Designing a minibinder against an Rv3235 family protein

A phenylalanine projects from a β-strand of the target, an Rv3235 family protein from Nocardiaceae, onto a surface of small side chains bordered by arginines. The binder is a helical protein of 63 residues. Every structure and binding effect described here is predicted by computation, and none has been measured in the laboratory.

Target sequence, possibly a single domain: MTPGERQASDDAQRGAEHALRLILEVLDRRRATARLGGLFTPTVVESLKTLVNSQPPGQSLGTASLRRVHVSRCAKNSAEVFGTYARGPRIFAVAARLEYRKTARHSGWTVTSVRIR

Starting binder: MKTRKEYEKAYKKQSKIVDKLLARFADAVEKGEVKKFEKKNPNFKKNYVKELSKLDKIYKKLQ

This is the structural model for those sequences.
Amino acid sequence: MTPGERQASDDAQRGAEHALRLILEVLDRRRATARLGGLFTPTVVESLKTLVNSQPPGQSLGTASLRRVHVSRCAKNSAEVFGTYARGPRIFAVAARLEYRKTARHSGWTVTSVRIR
Amino acid sequence: MKTRKEYEKAYKKQSKIVDKLLARFADAVEKGEVKKFEKKNPNFKKNYVKELSKLDKIYKKLQ
Repeated sequence: MTPGERQASDDAQRGAEHALRLILEVLDRRRATARLGGLFTPTVVESLKTLVNSQPPGQSLGTASLRRVHVSRCAKNSAEVFGTYARGPRIFAVAARLEYRKTARHSGWTVTSVRIR
Repeated sequence: MKTRKEYEKAYKKQSKIVDKLLARFADAVEKGEVKKFEKKNPNFKKNYVKELSKLDKIYKKLQ
């Protein structure tokens, strides 16, 4: 593995971890959805609002702590990201889809799907 | 022709399918056994993406 390939892989992992941490912060009401910027599509932002209002699974067990993150590249411009997180003694799952998007105002990787289990 | 309630029911059903796939893979992720899981389930990623796409289509009908 070349240095450039290692750097790109490490950057994808850190980006995925960042996206998942933001999601967990929102679910725990430690971050308002308005502070997500352009990293998330409007559809995902609305889904997160709904989850917060309906109380995420295991919320009574404590703050979510991200544990493991796996990035599964599906295509040049698409990746599926899978994470596990703990709330007290329980382990939960989060998944996100990241898609590279180029619009008139923004280009970059954007979260286009989120699931919490 | 489906009503909004019928689409909501379909969405819930499809969500359970996707969530089961997620739970299976997340277990492998937590245990550090992703390579083993992928060897046993070589079509998992394709299937997950397919089922998620079905869910997205139902969601669009609910907007």

At the outset, the binder's first helix lies across the target's strands, with L22 against that phenylalanine, F82, and against A93 and A95. Binder residues D19 and E30 form salt bridges with target R115 and R67, respectively, while the third helix reaches F82 through Y48. Each design below mutates the working design, the best so far, and is compared with it. All mutations are in the binder.

1. Y48P/Y59F/Q63E ranks far worse, and no reliable pose emerges. In the third helix, Y48 rests on target F82 and Y59 on T43, while the terminal Q63 has no steady partner. Proline removes an aromatic contact and tends to break helices, making it the likeliest cause, although the mutations are not separated.

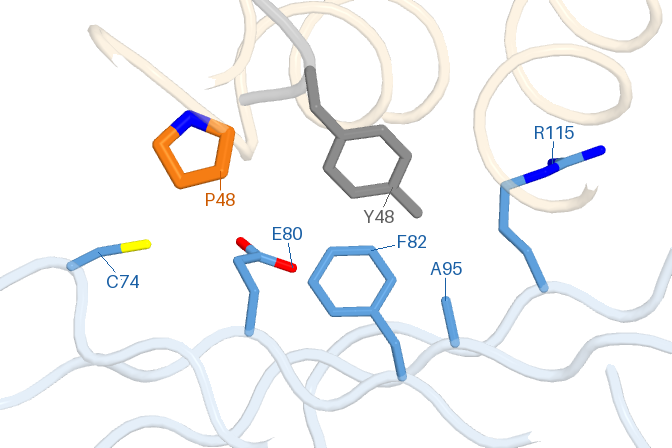
Y48P overlaid on the earlier pose near target E80, F82 and A95, with the old side chain in gray, the new in orange and target residues in blue. Here and below, any dashes link polar atoms that lie close in one sampled model; the text counts only contacts that most of the models share.

2. L22E/K45F/Y48M scores far below the working design, with its placement left uncertain. L22 and Y48 both cover target F82, and K45 hydrogen-bonds to the backbone of R73. Glutamate would put a charge into a nonpolar patch, and phenylalanine cannot supply the lysine's hydrogen bond; either may contribute.

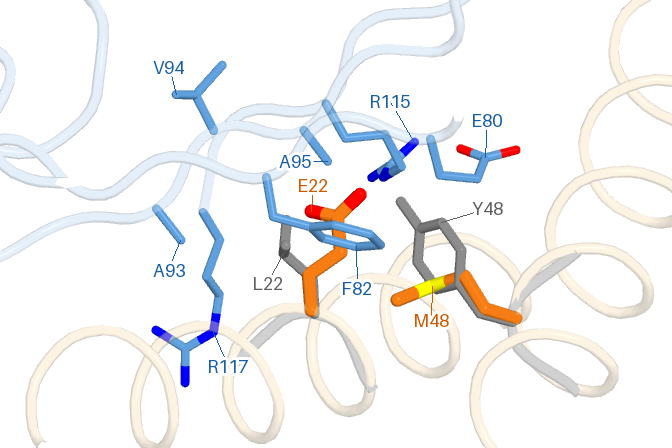
L22E and Y48M overlaid on the earlier pose near target F82, A93 and A95.

3. Y11A/E30Y/K45M comes out behind in the prediction. Y30 keeps the backbone hydrogen bond to target R68 and the packing on T84 and I91, but loses the glutamate's salt bridge to R67 and hydrogen bond to T84. M45 trades its bond to R73 for packing on S72, C74, E80 and F82, and Y11 had only grazed R115. The added packing seemingly fails to repay the lost polar interactions.

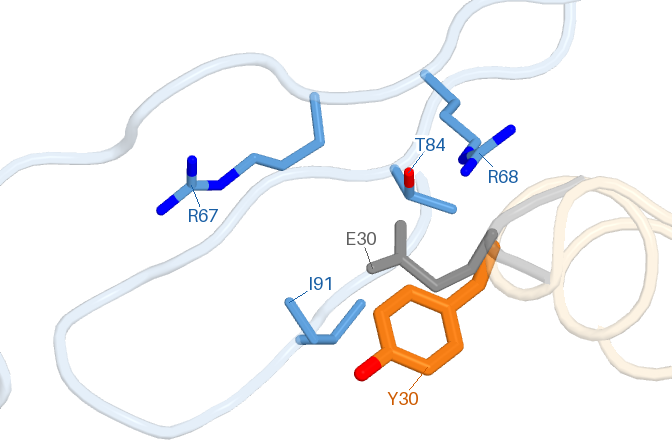
E30Y beside target R67, R68, T84 and I91.

4. V29Q is expected to be a much weaker binder. V29, in the first helix, fits against target R68 and H70, whereas the glutamine variant cannot be placed with confidence. Since this mutation stands alone, it suggests that the position suits a compact nonpolar side chain better than a longer, polar one.

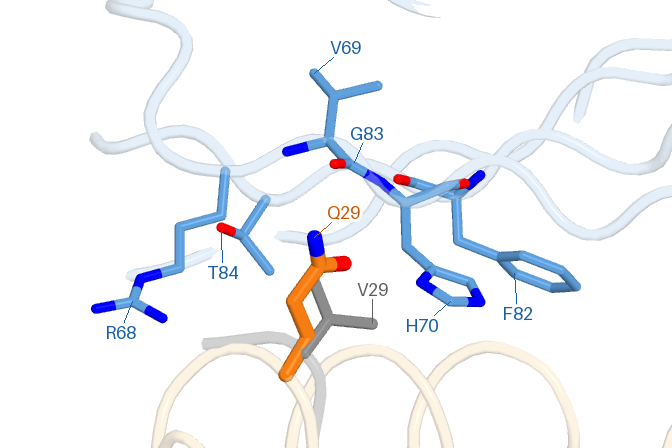
V29Q overlaid on the earlier pose near target R68, H70 and T84.

5. Y11Q/E38K/L52A ranks worse. Positions 11 and 38 give up marginal contacts with target R115 and H70, and A52 touches E80 where the leucine lay against R115. The binder shifts, gaining contacts with I91, C74 and R97 but separating L22 from F82, A23 from R117 and F25 from H70. Looser seating of the first helix may explain the decline.

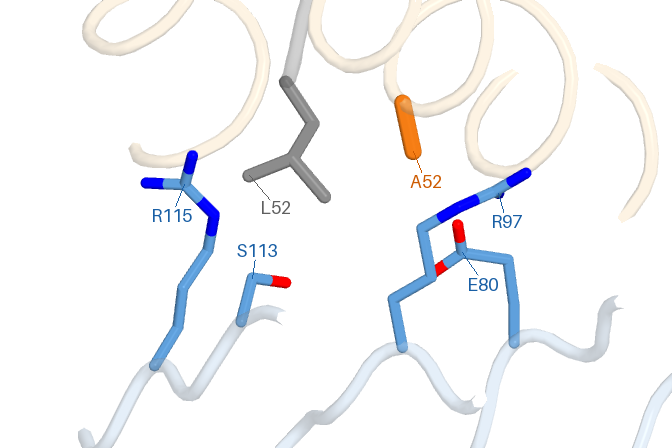
L52A with target E80, R97, S113 and R115.

6. L22Q is expected to hurt badly, and it yields no dependable pose. Glutamine is close to leucine in size, but brings an amide to the hydrophobic patch of target F82, A93 and A95. Polarity without any charge thus appears sufficient to disrupt this contact, consistent with the glutamate in design 2.

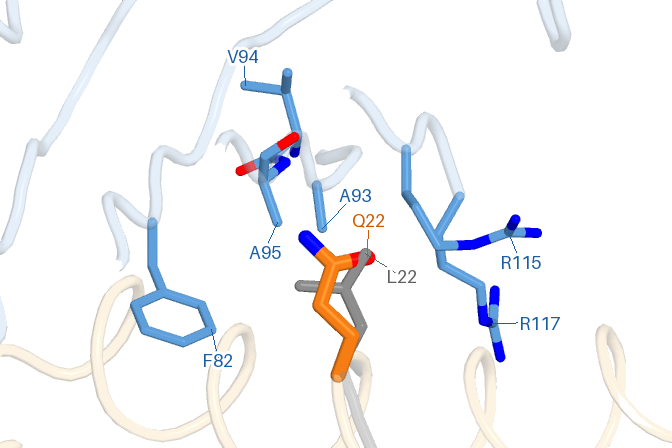
L22Q overlaid on the earlier pose near target F82, A93 and A95.

7. With A26Y, the binder falls far behind in the prediction. A26 meets target A93 where the first helix runs close to the strands. The tyrosine variant has no well-defined binding mode, probably because a gap suited to a methyl group cannot hold a ring.

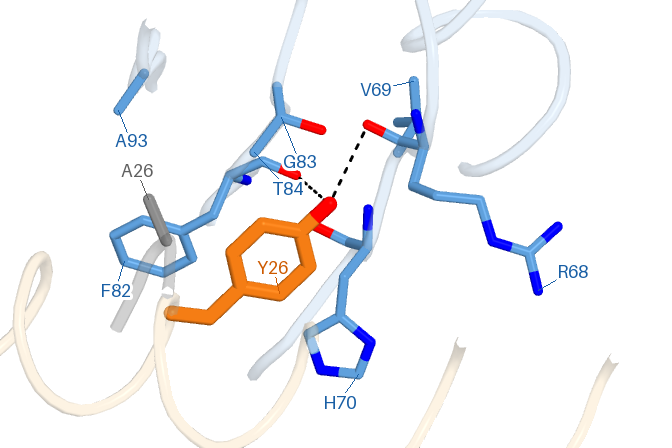
A26Y with target F82, T84 and A93.

8. V18Y/E30L/L52Y scores far below the working design, and its position on the target is unresolved. V18 and L52 both lie against target R115, so two tyrosines could crowd that arginine. Leucine at 30 also cannot form the salt bridge to R67, and the effects cannot be told apart.

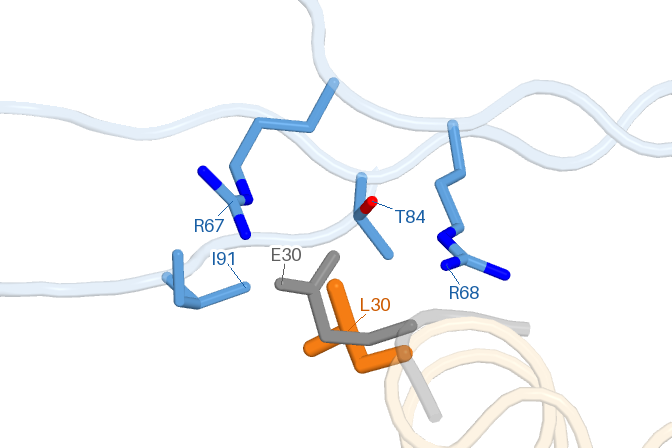
E30L overlaid on the earlier pose near target R67, R68, T84 and I91.

9. S15W/F25V/V29H is expected to bind far more weakly, with no trustworthy pose. All three lie in the first helix: S15 brushes target R115, F25 covers H70 and F82, and V29 meets R68 and H70. The mutations add bulk at the edge, remove a central ring and again make position 29 larger and more polar, any of which could matter.

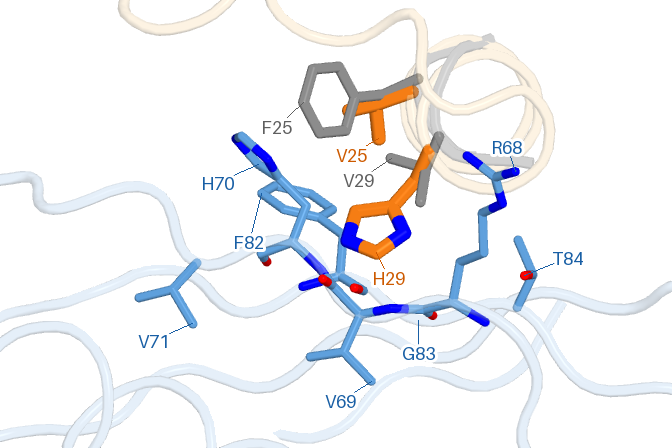
F25V and V29H overlaid on the earlier pose near target R68, H70 and F82.

10. E30F/V34P ranks much worse and gives no settled complex. Phenylalanine cannot reproduce the polar bonds from E30 to target R67 and T84. Proline may also distort the second helix, where V34 leans on H70.

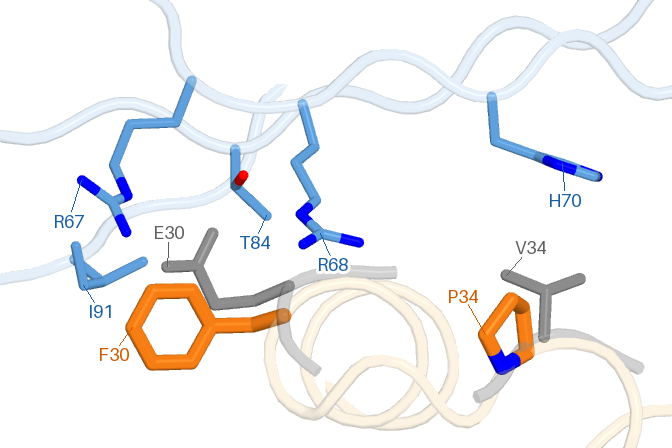
E30F and V34P overlaid on the earlier pose near target R67, H70 and T84.

11. D56F scores above the working design and replaces it. In the third helix, D56 only skims target R97, and F56 makes no steady contact at all, so the contacts do not explain the gain. One possibility is that removing aspartate, a poor helix former, steadies the binder.

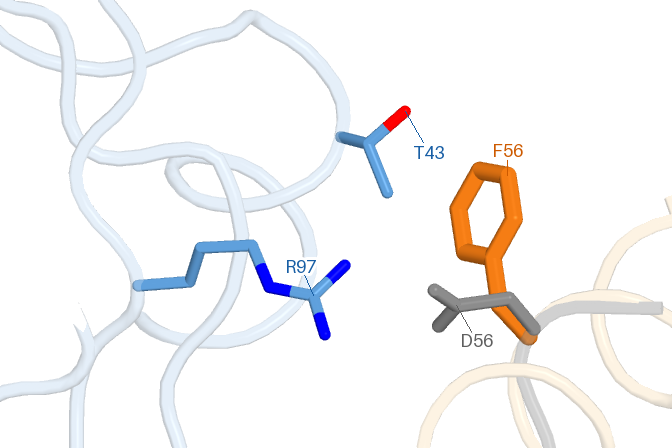
D56F with target T43 and R97.

12. L22F/A26W/V49D comes out far behind in the prediction and lacks a credible pose. L22, now also touching target R115, and A26, against A93, both grow larger, while aspartate replaces a valine next to the acidic E80. Crowding at 26 would agree with design 7, and charge repulsion at 49 could add to it.

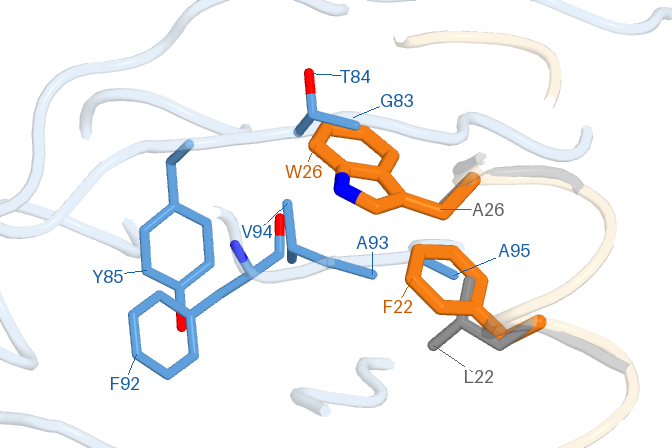
L22F and A26W overlaid on the earlier pose near target T84, A93 and A95.

13. Y48Q/F56M is expected to hurt severely, leaving the binding mode uncertain. Y48 packs against target F82, whereas F56 has no steady partner. Losing the ring at 48 is the more obvious explanation, but the other mutation alters a residue that has just proved helpful.

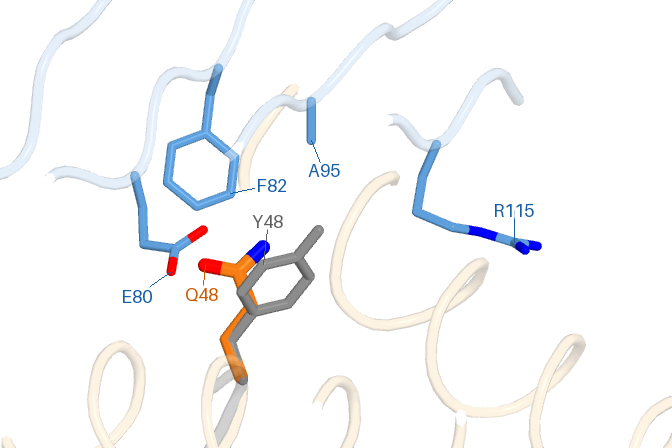
Y48Q overlaid on the earlier pose near target E80, F82 and A95.

14. A23N ranks far worse. The alanine, in the first helix, sits against target R117, while the asparagine makes only glancing contact with A93 and R117. In this pose, the larger polar side chain appears to spoil a close fit without finding a hydrogen bond.

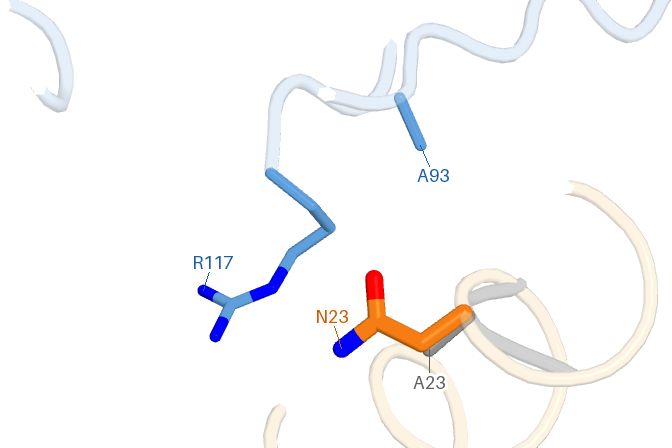
A23N beside target A93 and R117.

15. L22F/E38W/V49F is expected to be a stronger binder and becomes the working design. The pose shifts, and F22 leaves target F82 to spread over A93, V94, A95, R115, I116 and R117. W38, replacing a glutamate that grazed H70, now lies on F82, and F49 reaches F82 as well as E80. In the first helix, F25 exchanges H70 for A93, V29 leaves R68, and A23 loses its packing on R117, which instead meets A26 and forms a salt bridge with D27. The three rings plausibly cover the surface better together, though none can be credited alone. Design 12 shares L22F, so its decline probably reflects the accompanying mutations.

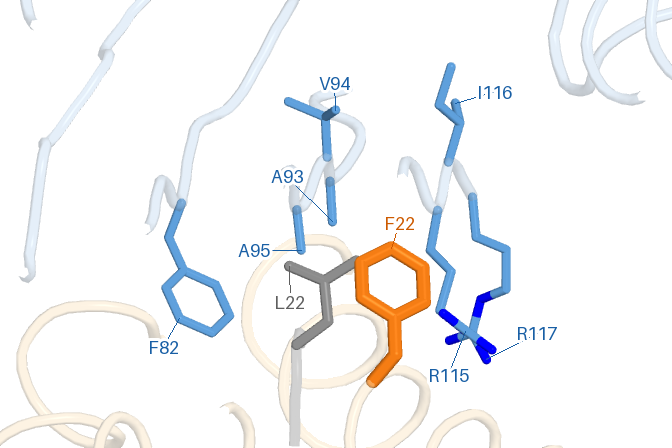
L22F among target F82, A93, V94, A95, R115, I116 and R117.

16. A23N/K40D comes out ahead in the prediction, and both mutations are kept. N23 hydrogen-bonds to target R117, which the alanine now scarcely reached, while loop position 40 has no steady contact before or after. F49 gains C74, and Y48 loses A95. The contrast with design 14 suggests that the shifted pose lets asparagine find a partner, although K40D may contribute.

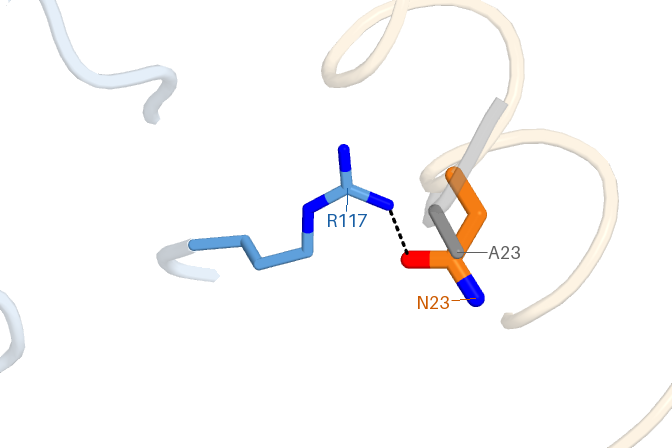
A23N beside target R117.

The best design overall carries L22F/A23N/E38W/K40D/V49F/D56F. It ranks far better than the starting binder, and its interface is predicted with confidence.

Final binder: MKTRKEYEKAYKKQSKIVDKLFNRFADAVEKGEVKKFWKDNPNFKKNYFKELSKLFKIYKKLQ

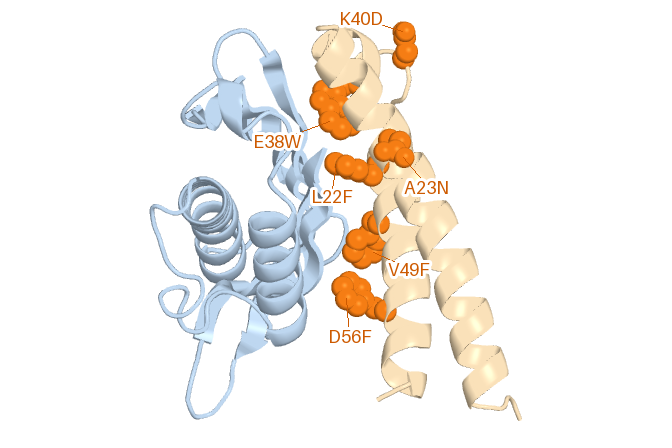
The final complex, with the target in pale blue, the binder in pale orange and the mutated side chains as orange spheres.

The predictions favor a hydrophobic, largely aromatic center on this target. In the final model, binder residues F25, W38, F44 and Y48 surround target F82, and F22 covers A93 to A95 and R115 to R117. The small A26 and V29 let the first helix lie close, with V29 now against T84 and I91 to A93. In the third helix, F49 fills the region around target C74, E80 and R97, and F56 has come to rest on R97, T112 and S113.

At the rim, the predictions favor acidic and hydrogen-bonding partners for the target's arginines. Binder D19 pairs with R115, while N23, D27 and E30, the last having left R67, engage R117. Further hydrogen bonds join binder K45 to target H70, S53 to R97 and Y59 to T43.

The clearest changes to avoid are a polar residue at binder position 22, a large ring at 26 and a longer polar side chain at 29. Designs that replace Y48 or E30, or put proline in a helix, also rank worse, though always alongside other mutations. Asparagine at 23 is favored only in the design where it can hydrogen-bond to R117, so the choice at this position appears to depend on how the helix sits.